# Fitting a minibinder to a bacterial DNA methyltransferase

The site in question, on bacterial methylated-DNA--protein-cysteine methyltransferase, mixes greasy side chains with polar and acidic ones across helix, strand and loop. A binder has to cover such a surface without crowding it or stranding charged groups away from water.

Target sequence: MSMQQVIMPSPIGDITIQSTSKGISYVGFYPVVAMQTEVVDEHTLTPILMCISELNEYFNGERTRFTVPLDTQGTHFQRQVWRALMDVEFGQSKSYQDIALAINNPKAVRAVGAANGKNPISIIVPCHRIIGANGKLTGYAGGLERKEWLLKHEGLL

Starting minibinder, 88 residues: MTKKEKKRSLLAQIALLFYEIMYIFGDKDEKIIKITDKILKAYLEGEENVEEPVKELIKLAEEEKAKKNEKEKKKYDKILKKYKEILQ

Structure prediction before any mutation:
Amino acid sequence: MSMQQVIMPSPIGDITIQSTSKGISYVGFYPVVAMQTEVVDEHTLTPILMCISELNEYFNGERTRFTVPLDTQGTHFQRQVWRALMDVEFGQSKSYQDIALAINNPKAVRAVGAANGKNPISIIVPCHRIIGANGKLTGYAGGLERKEWLLKHEGLL
Amino acid sequence: MTKKEKKRSLLAQIALLFYEIMYIFGDKDEKIIKITDKILKAYLEGEENVEEPVKELIKLAEEEKAKKNEKEKKKYDKILKKYKEILQ
């Protein structure tokens, strides 16, 4: 499967973006693998360019919803969780229990938390909008400082 | 692949290469970011003529190159060669 990668600057540090021919497969903040300088093919390139444009608009306060195609890879349960996260709008927050209820699996709160923490597509799949029942900021792959910044940016803090 | 399609694909590669330069060299120049985004949006919207924004990007990249050591200048030259191929 063809894969394209790019790194873009942002207010919360450099963002690594990866795509397949089906869409964006990764948006994250962990150490950058060597930068790819050549285009794999146009079908993997276009989602990356859309993602960069939409993230720039988001950080500039001009965008609250994303339209870029996604290619999430995970278990059936993980993808159910990530789909439910997509329904949490800009400026809203939900608990892990809220998400467990949304996927009709109210007893799976801990598993929802684990899936939320393994979200491969930061910001666009809005795992930062999920806050623990005690109100504490936990379980963010990009670190709590980045989660706090995103919540402040969206007017939740 | 048509000549027009090859030119558009090369243009998109060059826009991505500028994001790579900014990352590698830490260049967060607002003007370069803005013109790169302009080229990106033109590509996504299917515009055929991006010659003027590409010329502007080359000018800004030459200005930034002048501030770099010899090793970094060689990396800029490699990328600038690709930009100039777009304008042919």

Nothing here is measured in a lab: both the structures and the effect of each swap are computed predictions. Every step changes one binder residue in the running best, beginning with a design that cannot be placed reliably on the target.

1. Binder Lys41, in helix 2, has no contacts we can trust yet. What does Lys41→Ile do to binding? Result: It weakens predicted binding, and lysine stays. Neither version docks convincingly, so contacts cannot explain why.

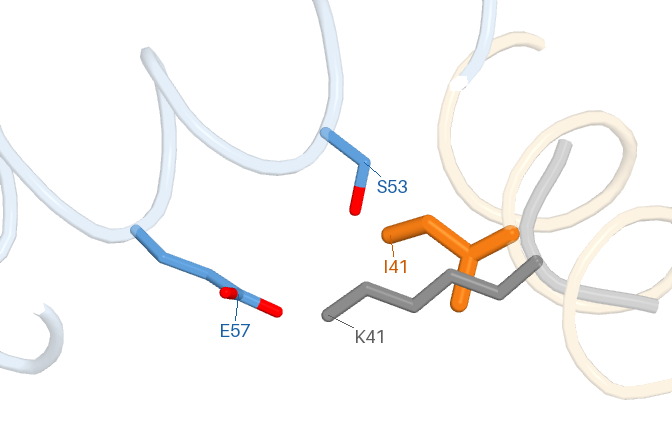
Lys41→Ile near target Ser53 and Glu57, with the old side chain gray, the new one orange and target residues blue. In every panel, a dashed line is a polar contact in that particular model; the description keeps to bonds found in a majority of the models.

2. Binder Lys28 sits in a loop, also without a known partner. Does Lys28→Glu damage the interface? Result: Yes, binding is predicted to suffer, so the swap is dropped. The placement remains too uncertain to suggest a cause.

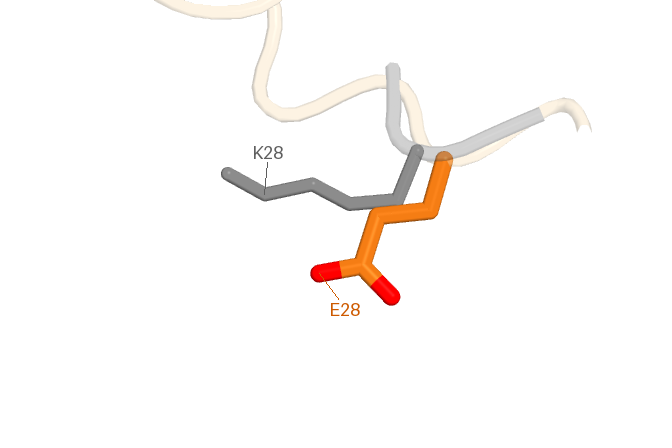
Lys28→Glu, with the old binder laid onto the new pose and no target residue close enough to draw.

3. Binder Tyr23 lies in helix 1, its contacts still undefined. Is the Tyr23→Phe variant worse at binding than the running best? Result: No, it is predicted to be about equivalent, and tyrosine stays. With the binder still unplaced, this says little about the hydroxyl.

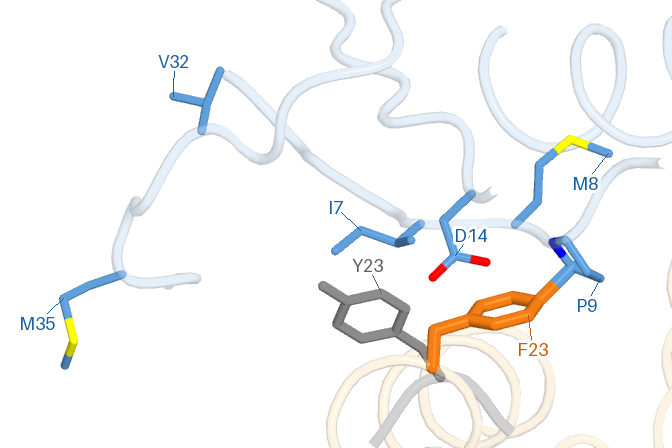
Tyr23→Phe with target Ile7, Met8, Pro9, Asp14, Val32 and Met35.

4. Binder Ala15, in helix 1, offers only a methyl group and has no established contact. What does Ala15→Ile do to binding? Result: It greatly strengthens predicted binding and becomes the running best. The binder now docks confidently, with Ile15 against target Leu49. The larger branched side chain probably fills a hydrophobic gap that alanine leaves open.

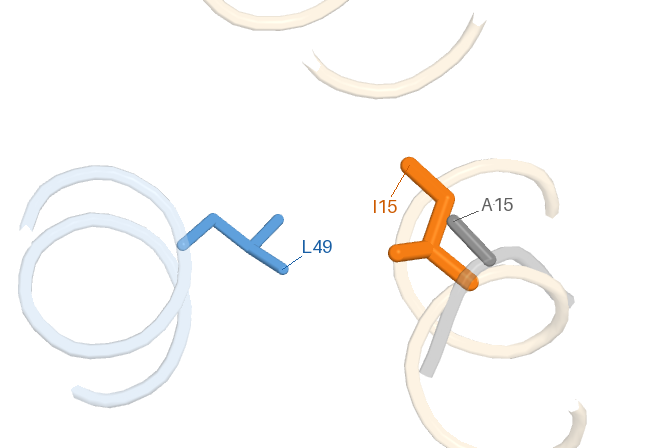
Ala15→Ile beside target Leu49.

5. Binder Met22, in helix 1, rests on target Pro9. Does Met22→Phe harm the interface? Result: Yes, binding is expected to suffer, so methionine stays. Phenylalanine makes no lasting target contact, perhaps because a rigid ring cannot settle against the proline as a flexible chain can.

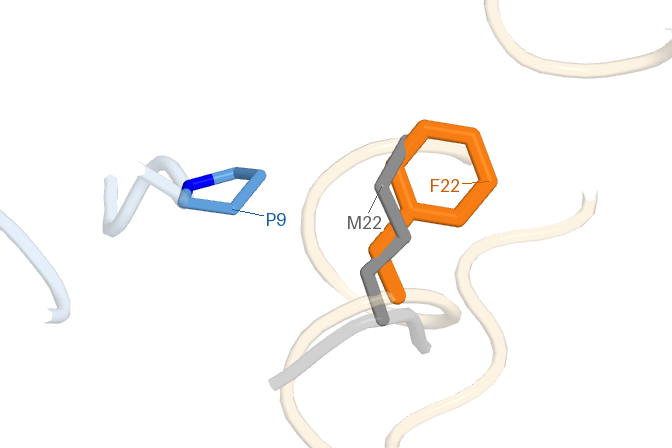
Met22→Phe beside target Pro9.

6. Binder Lys71, in helix 4, has no regular contact with the target. Does the Lys71→Glu variant bind worse than the running best? Result: No, it is computed to be about equal, and is not kept. Glutamate finds no partner either. A hydrogen bond from binder Tyr43 to target Glu42 disappears at little apparent cost.

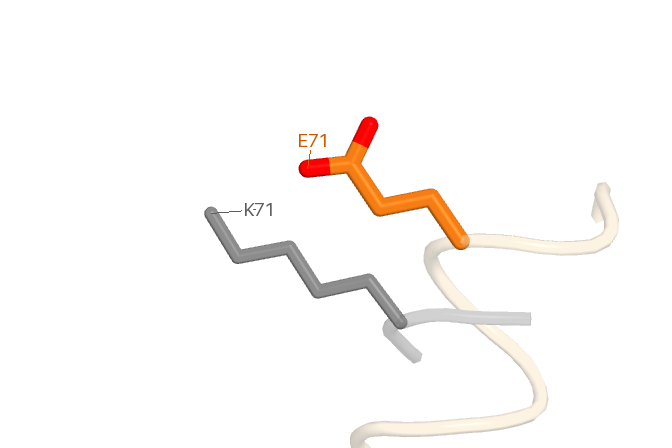
Lys71→Glu, with the old binder overlaid on the new pose and no target residue within drawing range.

7. Binder Ile15 leans from helix 1 onto target Leu49. What does Ile15→Phe do to binding? Result: It sharply weakens predicted binding, and isoleucine stays. The binder no longer docks reliably. Since alanine also leaves it unplaced, size and shape seem decisive: a methyl is probably too small and an aromatic ring too bulky.

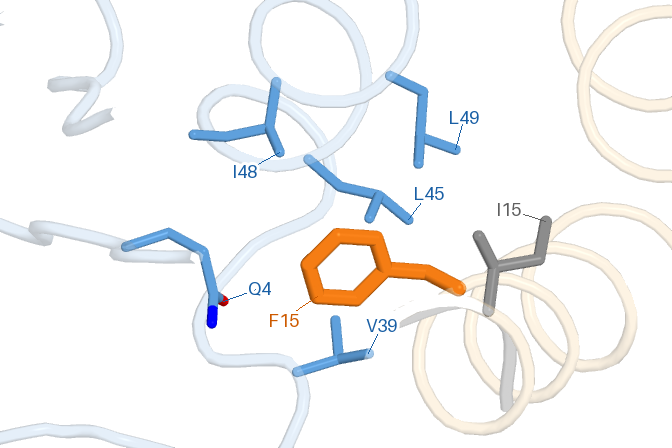
Ile15→Phe among target Gln4, Val39, Leu45, Ile48 and Leu49.

8. Binder Leu16, in helix 1, nestles against target Val6 and Leu45. Does Leu16→Tyr damage the interface? Result: Yes, modelled binding suffers, so leucine stays. Tyrosine keeps both contacts and adds a hydrogen bond to the backbone of target Gln5. The contacts alone do not explain the loss, though accommodating a large, polar ring may cost more than the bond returns.

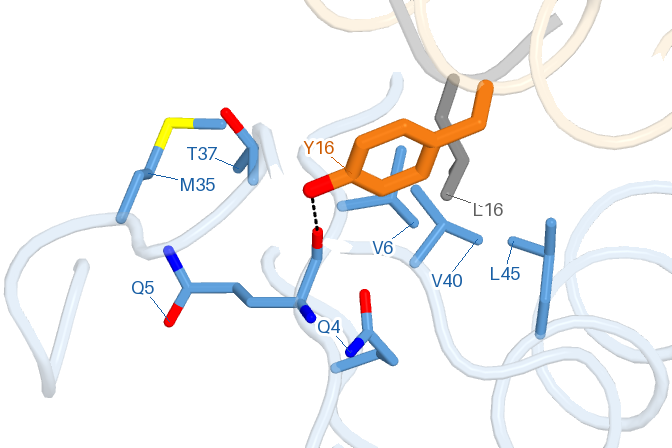
Leu16→Tyr with target residues including Gln5, Val6, Thr37 and Leu45.

9. Binder Leu17, in helix 1, just grazes target Thr37. Is the Leu17→Phe variant a poorer binder than the running best? Result: No, the prediction is about the same, and leucine stays. The ring has no consistent contact, while binder Lys82 gains a salt bridge to target Glu38. Position 17 appears peripheral.

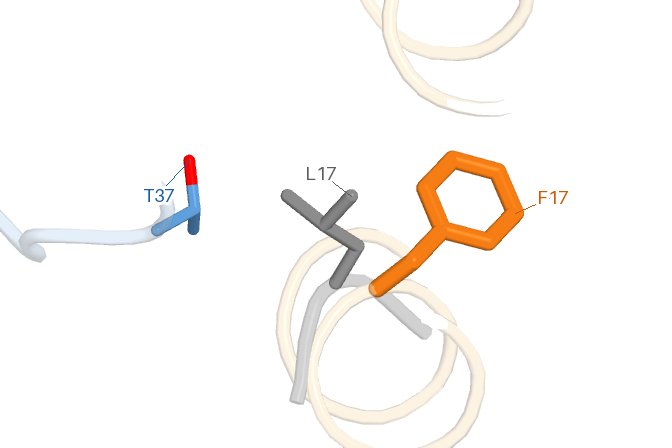
Leu17→Phe near target Thr37.

10. Binder Tyr19, in helix 1, spans target Val6, Met8, Pro9 and Ile52. What does Tyr19→Trp do to binding? Result: It greatly weakens computed binding and is discarded. Tryptophan keeps the other partners but loses Val6. Binder Tyr23 now touches target Asp14, which loses its salt bridge with binder Lys28. The wider ring may push this part of the interface out of register.

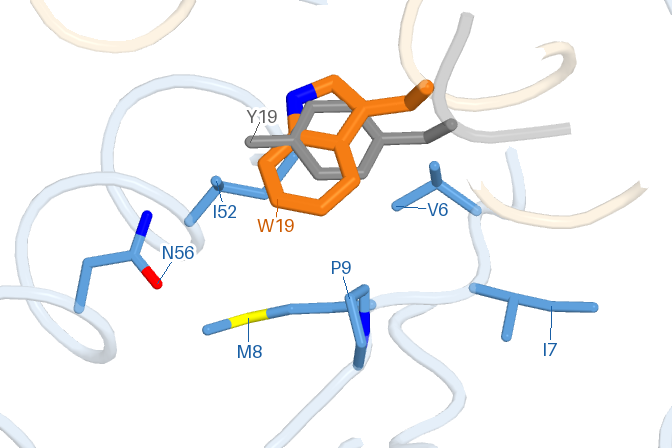
Tyr19→Trp with target Val6, Ile7, Met8, Pro9, Ile52 and Asn56.

11. In the docked running best, the binder's loop residue Lys28 lies against target Pro9 and forms a salt bridge with Asp14. Does Lys28→Glu hurt the interface in this setting? Result: Yes, binding is predicted to suffer, so lysine stays. The bridge is gone, Pro9 is only brushed, and binder Glu20 loses touch with target Thr37. Replacing an attractive charge pair with two acids is the likely cause.

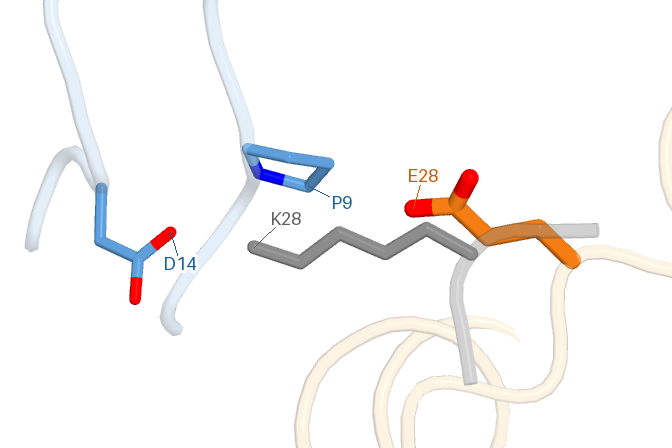
Lys28→Glu beside target Pro9 and Asp14.

12. Binder Leu40, in helix 2, meets Leu49, Ile52 and Ser53 on a target helix. Is the Leu40→Ile variant worse at binding than the running best? Result: No, it is predicted to be better and becomes the running best. Isoleucine keeps Leu49 and Ile52, while binder Asp37 takes over Ser53, touching it and forming a hydrogen bond. Binder Tyr23 gains contact with target Asp14, and binder Tyr43 loses its hydrogen bond to target Glu42. Branching closer to the backbone may let the helices sit together more snugly.

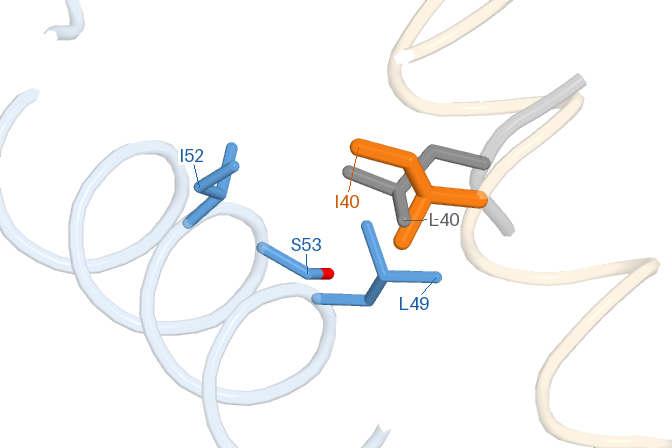
Leu40→Ile with target Leu49, Ile52 and Ser53.

13. Binder Tyr19 links Val6, Met8 and Pro9 on a target strand with Ile52 on the target helix. What does Tyr19→Gln do to binding? Result: It weakens modelled binding, and tyrosine stays. Glutamine retains Ile52 and reaches target Met35 but gives up the strand. A slim, polar side chain probably cannot replace the ring's broad packing surface.

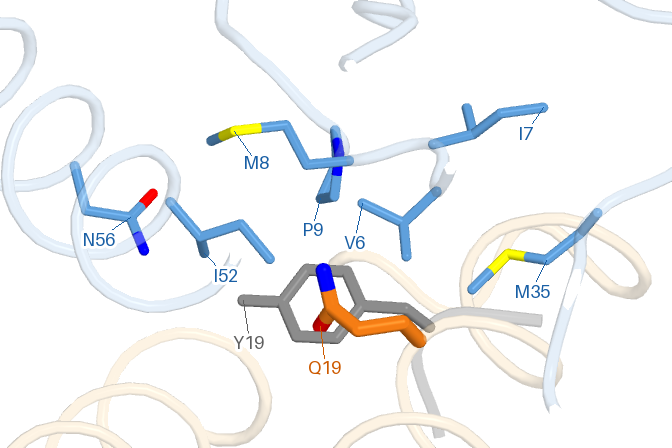
Tyr19→Gln with target residues including Val6, Met8, Pro9, Met35 and Ile52.

14. Binder Leu44, in helix 2, covers target Leu49 and Met50. Does Leu44→Ala damage the interface? Result: Yes, binding is expected to suffer badly, so leucine stays. Alanine holds neither partner, probably leaving a hydrophobic patch uncovered. Binder Ala12 now touches target Leu45 and binder Tyr43 regains its bond to target Glu42, but these do not compensate.

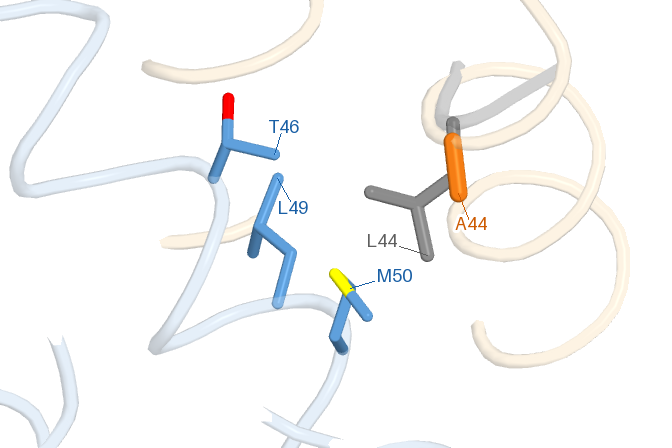
Leu44→Ala with target Thr46, Leu49 and Met50.

15. Binder Lys4, early in helix 1, has no persistent target partner. Does the Lys4→Arg variant bind worse than the running best? Result: No, it is predicted to be roughly equivalent, and is not carried forward. Arginine also stays clear of the target and preserves the charge, which plausibly explains the indifference.

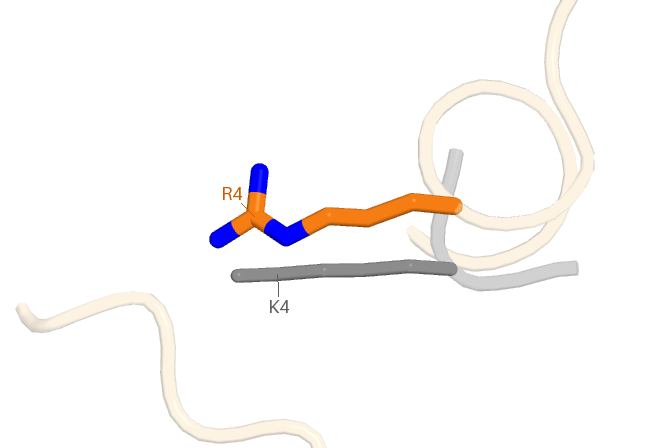
Lys4→Arg, with no target residue near enough to show.

16. Binder Glu20, in helix 1, lies along Met35 and Thr37 in a target loop. What does Glu20→Asp do to binding? Result: It weakens predicted binding, so glutamate stays. Aspartate reaches only Met35, and binder Asp37 loses its packing against target Ser53. Gains between binder Ala12, Leu16 and Tyr43 and target Leu45, Val6 and Glu42, respectively, do not offset this. With the charge unchanged, the shorter reach is the likely problem.

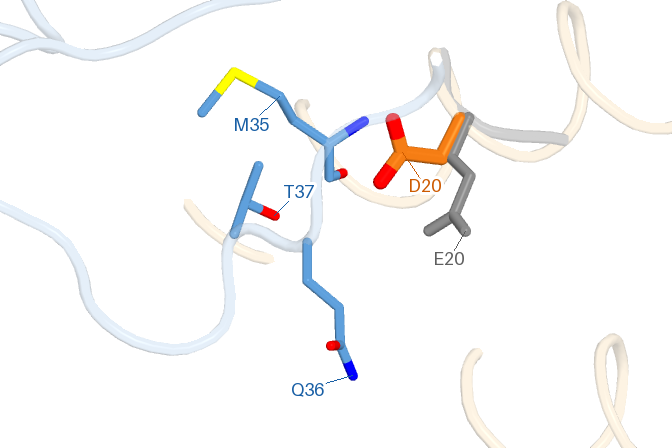
Glu20→Asp with target Met35, Gln36 and Thr37.

The best design overall carries Ala15→Ile/Leu40→Ile. It has a confidently modelled interface and is predicted to bind far better than the start.

Final sequence: MTKKEKKRSLLAQIILLFYEIMYIFGDKDEKIIKITDKIIKAYLEGEENVEEPVKELIKLAEEEKAKKNEKEKKKYDKILKKYKEILQ

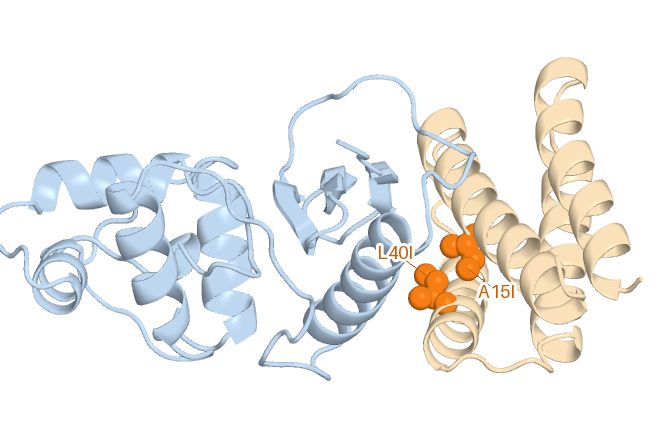
The whole final complex, with the target pale blue, the binder pale orange and the Ala15→Ile/Leu40→Ile side chains as orange spheres.

What does this target want from a binder? The predictions favor closely fitted aliphatic side chains around target Leu49: isoleucine at binder positions 15 and 40, and leucine at 44. Nearby, they favor binder Leu16 against target Leu45, binder Tyr19 bridging the target's strand and helix, and the flexible binder Met22 on target Pro9.

Around that core, they favor a positive binder Lys28 opposite target Asp14, and a binder Glu20 long enough to reach target Thr37. The final model also pairs binder Arg8, Asp37 and Lys41 with target Glu42, Ser53 and Glu57, respectively, though no swap in a docked design tests those pairs directly. Binder positions 4, 17 and 71 tolerate the swaps tried.

The predictions argue against aromatic rings at binder positions 15, 16 and 22, a wider ring or a slim polar chain at 19, shorter side chains at 20 and 44, and an acid at 28. On this surface, matching shape appears to count for more than adding bulk or another hydrogen bond.